Self-Test: What Makes a Nanobody Better Against a MORN Repeat-Containing Protein

The target is a MORN repeat-containing protein from Acetobacteraceae, and the sequence shown may be one domain of it: MNGRQWIAALAALLLMAAGEPPEAERMVPGGRAGWVTDPKNGCWLWAGGIEPGASDVIADWNGACPEGPAEGPGRAIVTWQSRGETRRMDYQGDIVHGKNEGRGKLTITEGSRVVSEEEGVFRDDRLVEGRLALPRLGLEFEGRLRGGHPQGPGRLSVQGRVFQGDWVNGCLQQGNNWVAFTRPVESCAGQDT
The binder is a nanobody of 124 residues, and the rounds begin from this sequence: QVQLVESGGGLVQPGGSLRLSCAASGFTVSDYNMAWFRQAPGKEREGVSWLYRFEGYTTYVDSVKDRFTISRHNANNTVYLQMNMLKPEDTAIYYCAAVVIVTNPRAVDSWDYWGQGTQVTVSS

Folding the sequences together gives this model.
Amino acid sequence: MNGRQWIAALAALLLMAAGEPPEAERMVPGGRAGWVTDPKNGCWLWAGGIEPGASDVIADWNGACPEGPAEGPGRAIVTWQSRGETRRMDYQGDIVHGKNEGRGKLTITEGSRVVSEEEGVFRDDRLVEGRLALPRLGLEFEGRLRGGHPQGPGRLSVQGRVFQGDWVNGCLQQGNNWVAFTRPVESCAGQDT
Amino acid sequence: QVQLVESGGGLVQPGGSLRLSCAASGFTVSDYNMAWFRQAPGKEREGVSWLYRFEGYTTYVDSVKDRFTISRHNANNTVYLQMNMLKPEDTAIYYCAAVVIVTNPRAVDSWDYWGQGTQVTVSS
Repeated sequence: MNGRQWIAALAALLLMAAGEPPEAERMVPGGRAGWVTDPKNGCWLWAGGIEPGASDVIADWNGACPEGPAEGPGRAIVTWQSRGETRRMDYQGDIVHGKNEGRGKLTITEGSRVVSEEEGVFRDDRLVEGRLALPRLGLEFEGRLRGGHPQGPGRLSVQGRVFQGDWVNGCLQQGNNWVAFTRPVESCAGQDT
Repeated sequence: QVQLVESGGGLVQPGGSLRLSCAASGFTVSDYNMAWFRQAPGKEREGVSWLYRFEGYTTYVDSVKDRFTISRHNANNTVYLQMNMLKPEDTAIYYCAAVVIVTNPRAVDSWDYWGQGTQVTVSS
């Protein structure tokens, strides 16, 4: 038995004794959303959408966490390894009970590439008004969202083409055609029951 | 540079099967809406099967439903069309197509990127 293994276990034990989240509420890659603890300060960030097989999930929060969950303004970073690449969620703004809330900016990267940017008003970890960009697709949206879908006035720009108007449940009607980018366009015209 | 290359066409007897492949380069197939179209001799190019970028939602024209299956394999950046129970009416050049935003999935001019096509012939 290696003495370094026991030193590492003792250090982990001491960190675990510093106000850990309930086991049933801890995040599971490919499973439930839940708490991820910043090992530096013991603060909890609520994280979901981390794929199965992800490893080395690390939270980093530089703000307050008076009862464990991150609270108030700050920067929240969650990183993990997936399929040989580092994935990163980077949020700057307000947090309530460990979740993005209020005005902020969220950047998601894979390796060195920006996958998405969101900036505006968040509620319950979701952008509800502001700007969404997907740089690889040359896609930008500005407007309101509900449940992750455009809702109300909004402007979509894709590779130089612009689609602007009143969005309903992620769908914009343009003459006899539909435009969608958060859901299958076929679902906009209604579906068989 | 976006490029689509179809393969897997050939001569097959009625009732037989073929699997078409569409290898993509210059983009990731899961980021795009993907489709198979076909053009029979003397006919207009028509949509056959669609694979939408979100959740892999798929649709088919009625004439191929339950016989054809569109799928995606992200590791090799390839879209497939499995064609079973082939009929002489399925004889055509098959084309792979891609677009980020699709407005009318059945309209040829709604698709930005096209392959060169692969011939499928169903004959005795």

Residues are numbered sequentially along each chain, so the nanobody numbers do not follow an antibody numbering scheme. The structures and the binding verdicts here all come from structure prediction; none of them is a measurement.

In the starting model, all three of the nanobody's binding loops (CDR1, CDR2 and CDR3) touch the target. In CDR1, Thr28 hydrogen-bonds to target Arg136, while Asp31 forms a salt bridge with Arg136 and rests on target Leu137. In CDR2, Tyr52 and Thr59 hydrogen-bond to target Glu186, and Arg53 hydrogen-bonds to the backbone of target Phe181. Phe54 lies across target residues Phe181 to Pro184, and Tyr57 meets Pro184. In CDR3, Val100 and Ile101 cover a greasy patch of target Leu137, Val158, Phe163 and Phe181, while Val102 and Pro105 sit against target Val185. In each round below, guess how the change fares against the working design, the best one so far, before reading on.

Round 1 applies two mutations to the starting design: p.Glu55Gly in CDR2 and p.Val99Ala in CDR3. What happens when both side chains are cut back?

Result: The double mutant is superior by the score and becomes the working design, so Gly55 and Ala99 are carried forward. Residue 55 has no lasting contact with the target before or after. Val99 only grazes target Arg161, and Ala99 loses even that; Val102 also lets go of target Val185. The contacts therefore shrink while the prediction improves, and they do not explain the gain or say which mutation brings it.

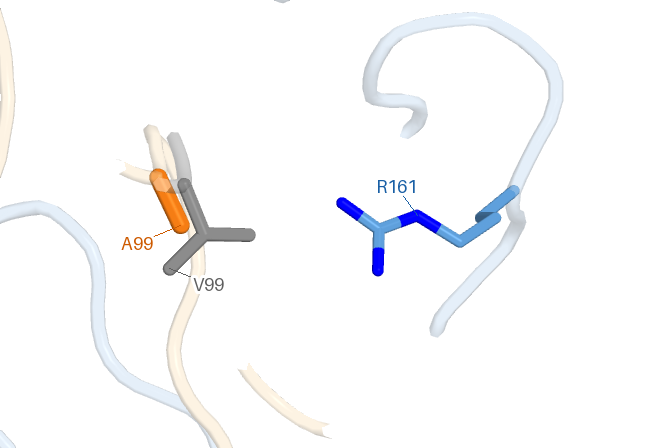
Close-up of p.Val99Ala beside target Arg161, with the old side chain in gray, the new one in orange and the target residue in blue. Only one of the repeated predictions is pictured each time, with dashes for its possible hydrogen bonds; some don't hold up in repeat predictions, and the text doesn't count them.

Round 2 pairs p.Asn104Lys with p.Asp112Phe, both in CDR3. One puts a positive charge in place of a neutral polar group, and the other swaps a negative charge for an aromatic ring. Does the working design gain?

Result: Far inferior by the score, so both mutations are dropped. Asn104 merely grazes target Asn177, and Lys104 rests on it more fully. Asp112 holds a salt bridge with target Arg161, whereas Phe112 lies against target Gln159. Elsewhere, Tyr52 and Tyr57 leave target Pro184 and Pro105 leaves Val185, though Tyr57 picks up Glu186 and Ile101 picks up Leu156. An uncharged ring cannot replace the salt bridge, which may be part of the cost, but the pair does not separate the two mutations.

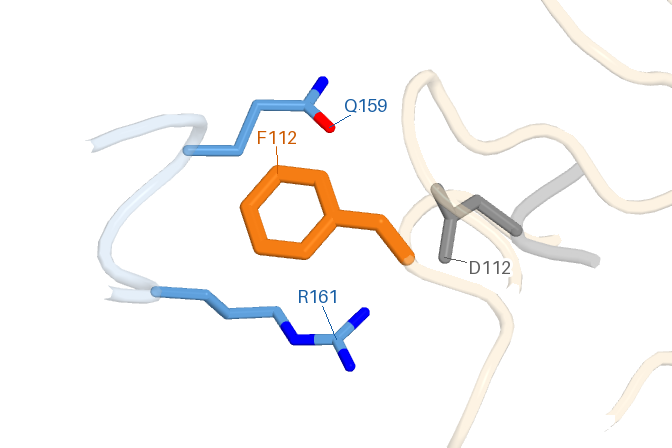
Close-up of p.Asp112Phe with target residues Gln159 and Arg161.

Round 3 brings p.Val100Phe and p.Thr103Val together in CDR3, making one side chain much larger and the other less polar. How does the pair compare with the working design?

Result: By the score this pair is far inferior, and the working design stands. Val100 had been lying on target Leu137 and Val158, and Thr103 on target Asn177. With both mutations in place, the model no longer settles on a trustworthy placement, so no new contacts can be read. Phenylalanine may be too bulky for the space valine fills, but that is an inference, and Val103 could share the blame.

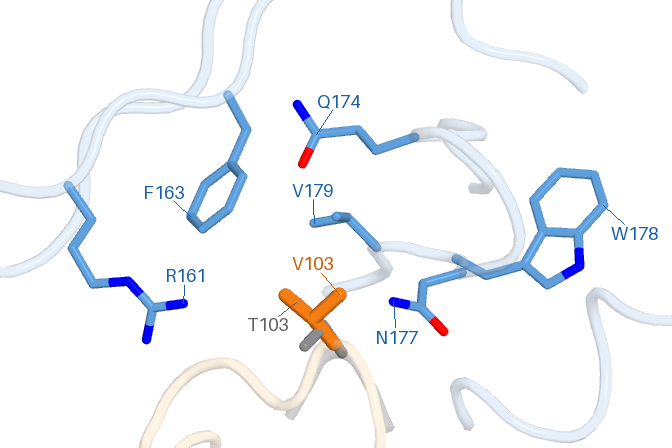
Close-up of p.Thr103Val with target residues Arg161, Phe163, Gln174, Asn177, Trp178 and Val179.

Round 4 makes a single mutation in CDR2, p.Tyr52Phe. The ring stays and only its hydroxyl group goes. How much does that small group matter?

Result: The mutant is far inferior by the score and is not kept. Tyr52 hydrogen-bonds to target Glu186 and also touches Glu186 and Pro184; Phe52 keeps only the contact with Glu186. New contacts appear elsewhere, with Tyr32 hydrogen-bonding to Gln159, Ile101 reaching Leu156 and Thr103 reaching Trp178, yet they do not rescue the score. The likely reason is the missing hydroxyl, since phenylalanine has no polar group to offer the charged glutamate.

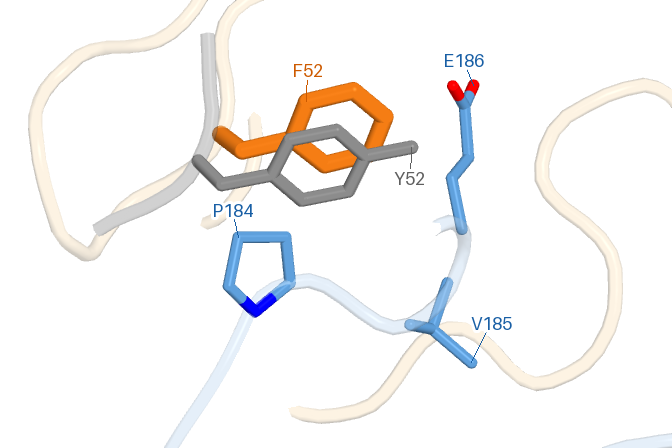
Close-up of p.Tyr52Phe with target residues Pro184, Val185 and Glu186.

Round 5 joins p.Tyr32Phe in CDR1 with p.Arg53Glu in CDR2. The first removes a hydroxyl and the second reverses a charge. Is the working design replaced?

Result: No, the pair is far inferior by the score. Phe32 still rests on target Leu137, just as Tyr32 does. Glu53 makes no lasting contact, so the hydrogen bond from Arg53 to the backbone of target Phe181 disappears. Phe54 also loses Pro184, and Ile101 trades Phe181 for Leu156. The larger change in contacts is around residue 53, but with two mutations at once the cause stays open.

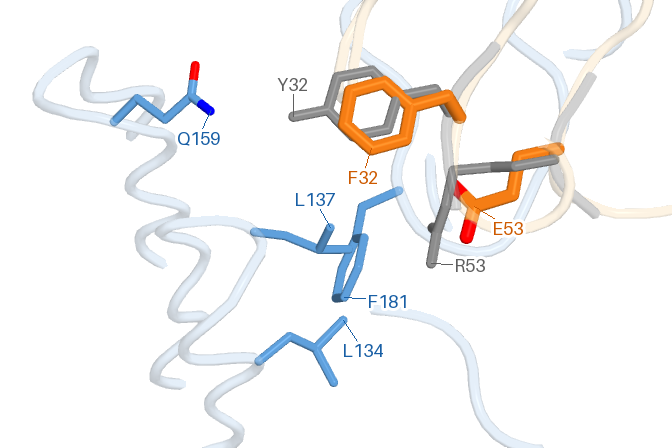
Close-up of p.Tyr32Phe and p.Arg53Glu with target residues Leu134, Leu137, Gln159 and Phe181.

Round 6 combines p.Phe54Leu in CDR2 with p.Thr103Val in CDR3. An aromatic ring becomes a branched aliphatic chain, and a polar residue becomes a greasy one. Better or worse?

Result: Far inferior by the score, and neither mutation is kept. Leu54 holds on to target Thr182, Arg183 and Pro184 but gives up Phe181. Val103 keeps Asn177 and adds Phe163 and Val179, while Tyr32 comes away from Leu137. The extra contacts at residue 103 plainly do not secure a better prediction. Losing the aromatic ring at 54 may contribute, but this pair cannot show how much.

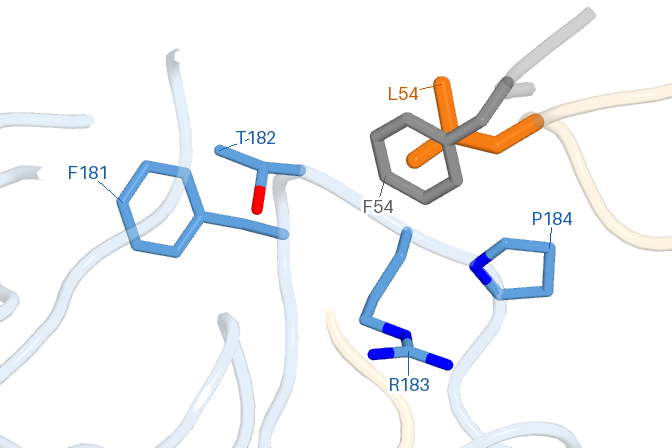
Close-up of p.Phe54Leu with target residues Phe181, Thr182, Arg183 and Pro184.

Round 7 changes one CDR3 residue, p.Asp112Thr, replacing a negative charge with a small neutral side chain. What does the working design lose or gain?

Result: The mutant is inferior by the score, so Asp112 stays. The salt bridge between Asp112 and target Arg161 is gone, and Thr112 finds no lasting contact of its own. Tyr52 gains a contact with target Val185, which does not make up the difference. A plausible reason is the loss of charge, because threonine cannot pair with a positive arginine as aspartate does.

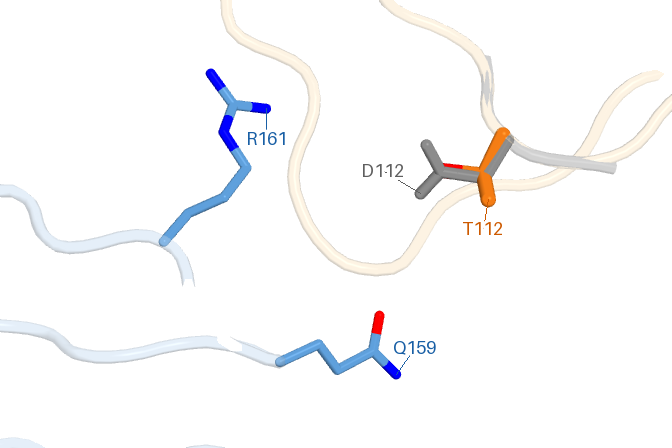
Close-up of p.Asp112Thr with target residues Gln159 and Arg161.

Round 8 returns to residue 100 in CDR3 with p.Val100Leu alone, a slightly longer side chain of the same greasy kind. Does the extra length count?

Result: Hardly at all: the two designs are level by the score, and the working design is kept. Leu100 covers the same target residues as Val100, Leu137 and Val158. The backbone of Thr103 gains a hydrogen bond with the backbone of target Trp178, while Tyr32 drops its contact with Leu137. The similar size and greasiness of the two side chains probably explain the tie.

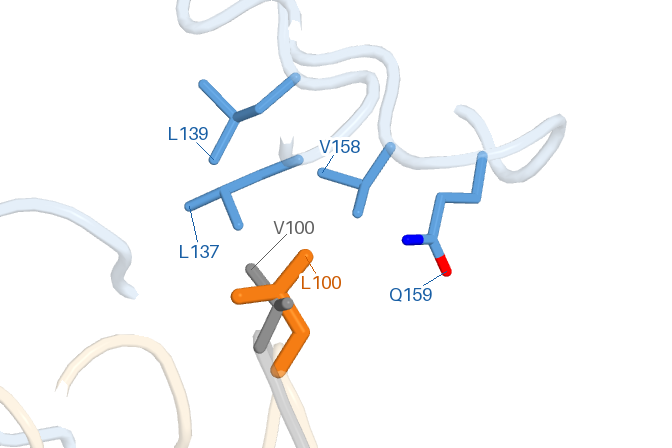
Close-up of p.Val100Leu with target residues Leu137, Leu139, Val158 and Gln159.

Round 9 tries p.Phe54Thr in CDR2 with p.Thr103Ser in CDR3. A large ring gives way to a small polar group, and threonine loses a methyl. Where does this pair land?

Result: Level with the working design by the score, so nothing is carried forward. Thr54 keeps target Thr182 and Arg183 but loses Phe181 and Pro184. Ser103 touches Asn177, Trp178, Val179 and Val185 only lightly, where Thr103 had rested on Asn177. The contacts at 54 thin out without a matching drop in the score, and they do not explain why; one mutation may be offsetting the other.

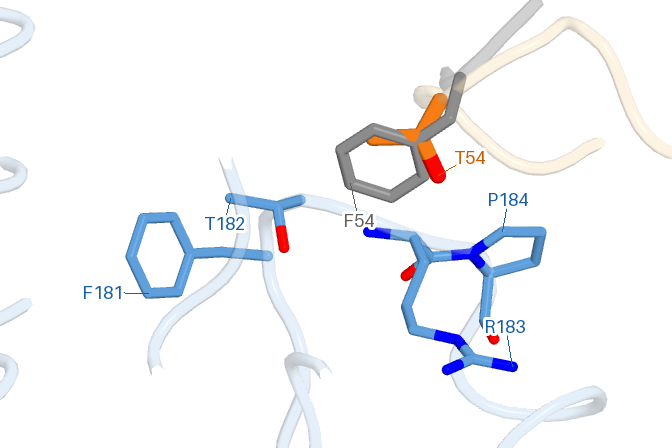
Close-up of p.Phe54Thr with target residues Phe181, Thr182, Arg183 and Pro184.

Round 10 makes p.Tyr52Val in CDR2, taking away both the ring and the hydroxyl. Can a compact greasy side chain do the job here?

Result: Not in this prediction, which is far inferior by the score. Val52 still touches target Pro184 but loses Glu186 altogether, including the hydrogen bond. Tyr32 gains a hydrogen bond to Gln159 and Ile101 gains Leu156, again without rescuing the design. Like phenylalanine, valine has no hydroxyl to offer Glu186, so the same inference fits both mutants. Tyr52 remains.

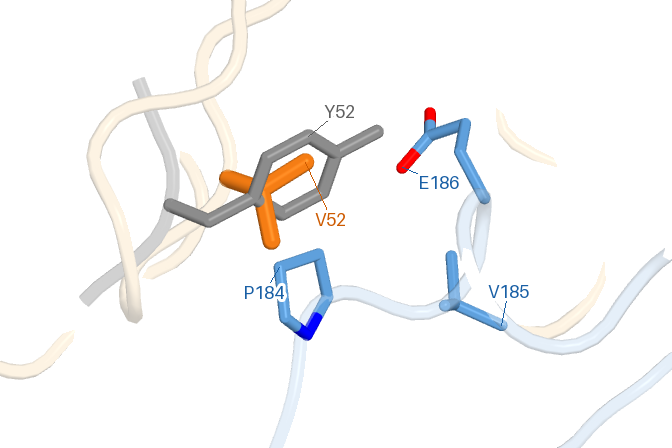
Close-up of p.Tyr52Val with target residues Pro184, Val185 and Glu186.

Round 11 changes two CDR1 residues, p.Thr28Ile and p.Tyr32Asn. One becomes greasier, and the other trades a ring for a small polar group. What becomes of the score?

Result: It rises: the pair is superior by the score and becomes the working design, now carrying Ile28 and Asn32 along with Gly55 and Ala99. Thr28 had no lasting contact in the previous working design, whereas Ile28 rests on target Arg136. Asn32 gives up the contact Tyr32 made with Leu137. The backbones of Thr103 and target Trp178 also gain a hydrogen bond. Ile28 may help by lying along the carbon chain of the arginine, but the pair does not isolate its share.

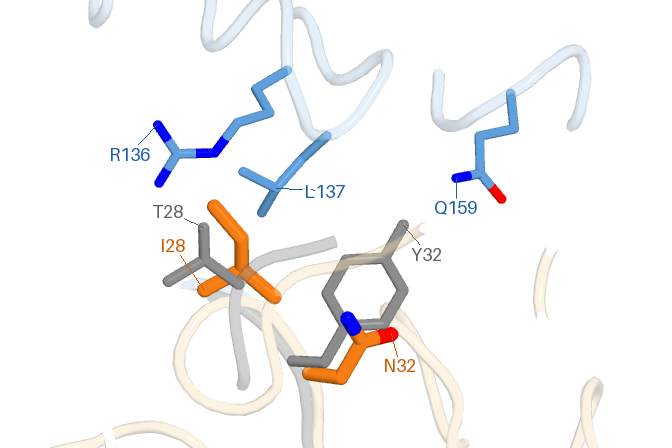
Close-up of p.Thr28Ile and p.Tyr32Asn with target residues Arg136, Leu137 and Gln159.

Round 12 tests p.Phe54Leu by itself, now on the new working design. With no partner mutation, how does leucine compare with phenylalanine?

Result: Leucine is inferior by the score, and Phe54 is kept. Phe54 spans target Phe181, Thr182, Arg183 and Pro184, while Leu54 reaches only Thr182 and Arg183. The smaller, non-aromatic side chain covers less of the target, which may account for part of the drop. It cannot be the whole story, since Thr54 lost the same two contacts in a pair that came out level.

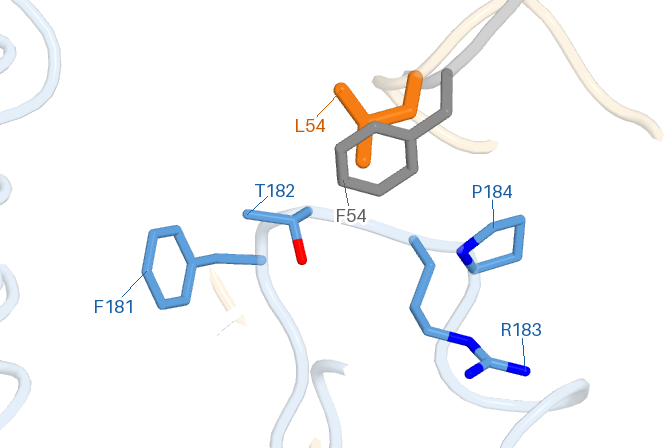
Close-up of p.Phe54Leu, tested alone, with target residues Phe181, Thr182, Arg183 and Pro184.

Round 13 puts p.Phe54Leu together with p.Ile101Gly in CDR3, which removes a whole greasy side chain. What does the model make of it?

Result: A far inferior design by the score, with no placement reliable enough to read contacts from. In the working design, Ile101 fills the space against target Val158, Phe163 and Phe181. Glycine has no side chain to cover that patch, a likely reason for the collapse. Leucine at 54 was inferior alone, though by less, so Gly101 probably adds to the harm.

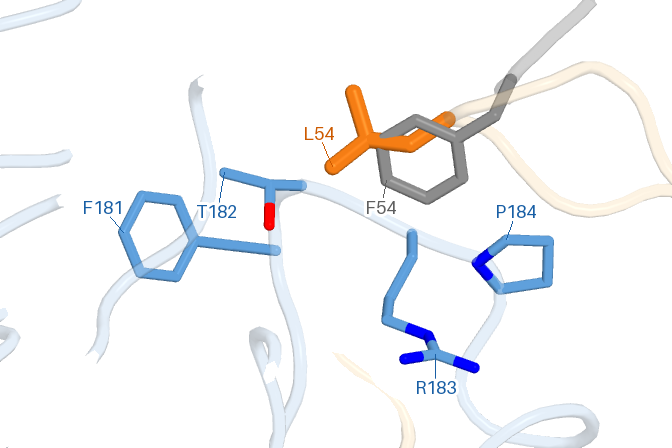
Close-up of p.Phe54Leu, laid onto the earlier design's pose, with target residues Phe181, Thr182, Arg183 and Pro184.

Round 14 pairs p.Phe54Met in CDR2 with p.Asp112Asn in CDR3. Methionine is long and flexible, and asparagine resembles aspartate without its charge. Is there a winner?

Result: Neither side wins; the scores are about level and the working design stays. Met54 keeps target Phe181, Thr182 and Arg183 and loses only Pro184. Asn112 no longer pairs with Arg161, while Arg53 picks up a contact with Leu137. Losing the salt bridge is therefore not always costly in the predictions, though Met54 or the shifted Arg53 could be compensating. The pair cannot settle it.

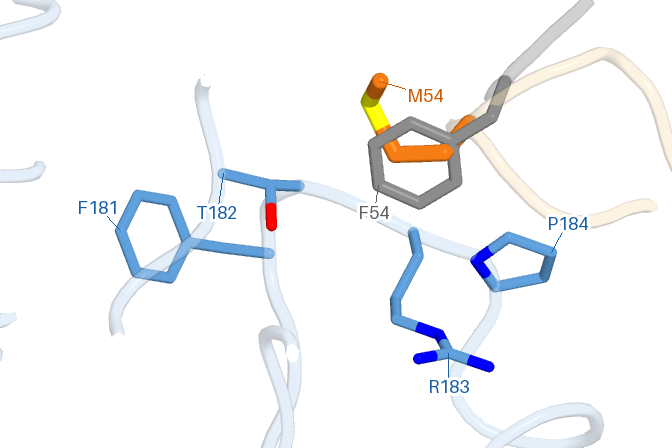
Close-up of p.Phe54Met with target residues Phe181, Thr182, Arg183 and Pro184.

Round 15 makes p.Arg53Pro in CDR2, exchanging a long charged side chain for a short, rigid one. Is Arg53, with its hydrogen bond to the target, worth keeping?

Result: Pro53 is superior by the score and joins the working design. Arg53 hydrogen-bonds to the backbone of target Phe181, and Pro53 makes no lasting contact at all. Pro105, over in CDR3, adds a contact with Glu186. The hydrogen bond was evidently not essential to the prediction, but the contacts do not show where the improvement comes from.

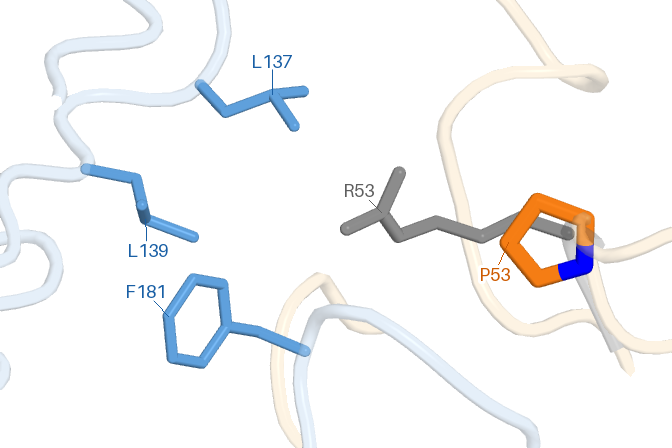
Close-up of p.Arg53Pro with target residues Leu137, Leu139 and Phe181.

Round 16 strips two neighbors in CDR3 with p.Ile101Gly and p.Val102Gly. How much rests on these greasy side chains?

Result: A great deal, it seems: the double mutant is far inferior by the score, and its placement is too uncertain to give contacts. Ile101 had covered target Val158, Phe163 and Phe181, while Val102 had only brushed Trp178 and Val185. Losing the greasy cover is the likely reason, and Ile101 had more of it to lose, but the two were removed together.

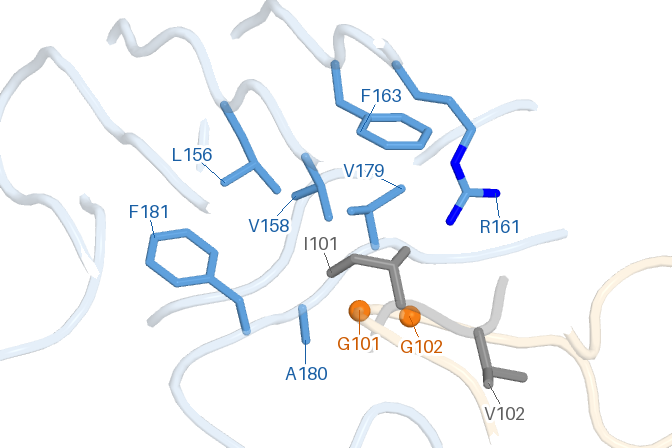
Close-up of p.Ile101Gly and p.Val102Gly, laid onto the earlier design's pose, with target residues Leu156, Val158, Arg161, Phe163, Val179, Ala180 and Phe181.

Round 17 combines p.Tyr52Phe in CDR2 with p.Thr103Arg in CDR3, removing a hydroxyl in one loop and adding a long positive side chain in the other. Does the working design hold?

Result: It holds, because the pair is far inferior by the score and yields no dependable placement. Tyr52 had touched target Pro184, Val185 and Glu186 and hydrogen-bonded to Glu186. Thr103 had lightly touched Phe163, Gln174, Asn177, Trp178 and Val179. Phe52 was already far inferior alone on an earlier working design, so it may be enough to explain this result; what Arg103 adds is unknown.

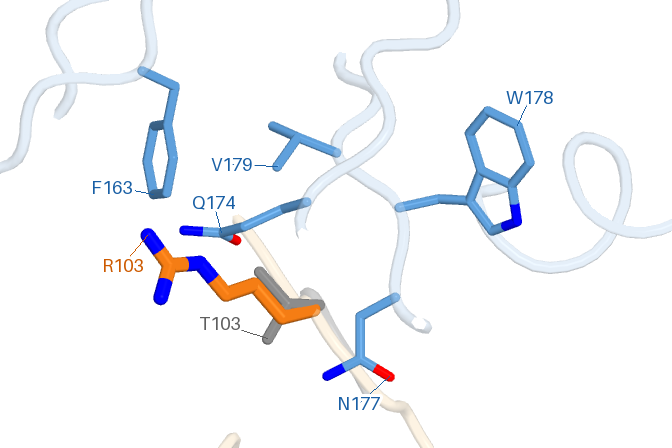
Close-up of p.Thr103Arg, laid onto the earlier design's pose, with target residues Phe163, Gln174, Asn177, Trp178 and Val179.

The best design overall is the one from round 15, far superior to the start by the score. It carries p.Thr28Ile, p.Tyr32Asn, p.Arg53Pro, p.Glu55Gly and p.Val99Ala: QVQLVESGGGLVQPGGSLRLSCAASGFIVSDNNMAWFRQAPGKEREGVSWLYPFGGYTTYVDSVKDRFTISRHNANNTVYLQMNMLKPEDTAIYYCAAAVIVTNPRAVDSWDYWGQGTQVTVSS

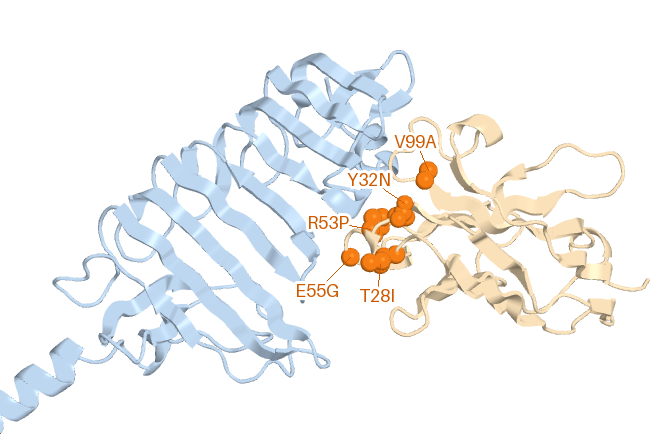
The whole final complex, with the target in pale blue, the binder in pale orange and the side chains that differ from the start as orange spheres.

What does this target want from a binder? The predictions most clearly favor tyrosine at binder position 52, where a ring and a hydroxyl together serve target Pro184 and Glu186; phenylalanine and valine each fail there alone. They favor a greasy side chain at 101 against target Val158, Phe163 and Phe181, and glycine there is best avoided, though it was only tried in pairs. Position 100 accepts valine or leucine, while phenylalanine failed in company with Val103.

At 54, phenylalanine is a sound choice and leucine a poorer one; methionine and threonine came out level, but only with partner mutations. Aspartate at 112 is favored for its salt bridge with target Arg161, with some doubt because asparagine was tolerated alongside Met54. At 103, threonine is the safe choice: serine was tolerated in a pair, while valine and arginine appeared only in failing pairs.

More contact is not always better. Proline at 53 improved the prediction despite losing a hydrogen bond, and the pairs Gly55 with Ala99 and Ile28 with Asn32 did so while giving up contacts too. Asp31, Tyr57, Thr59 and Pro105 also touch the target in the final model, but they were never varied, so their importance remains untested even by prediction.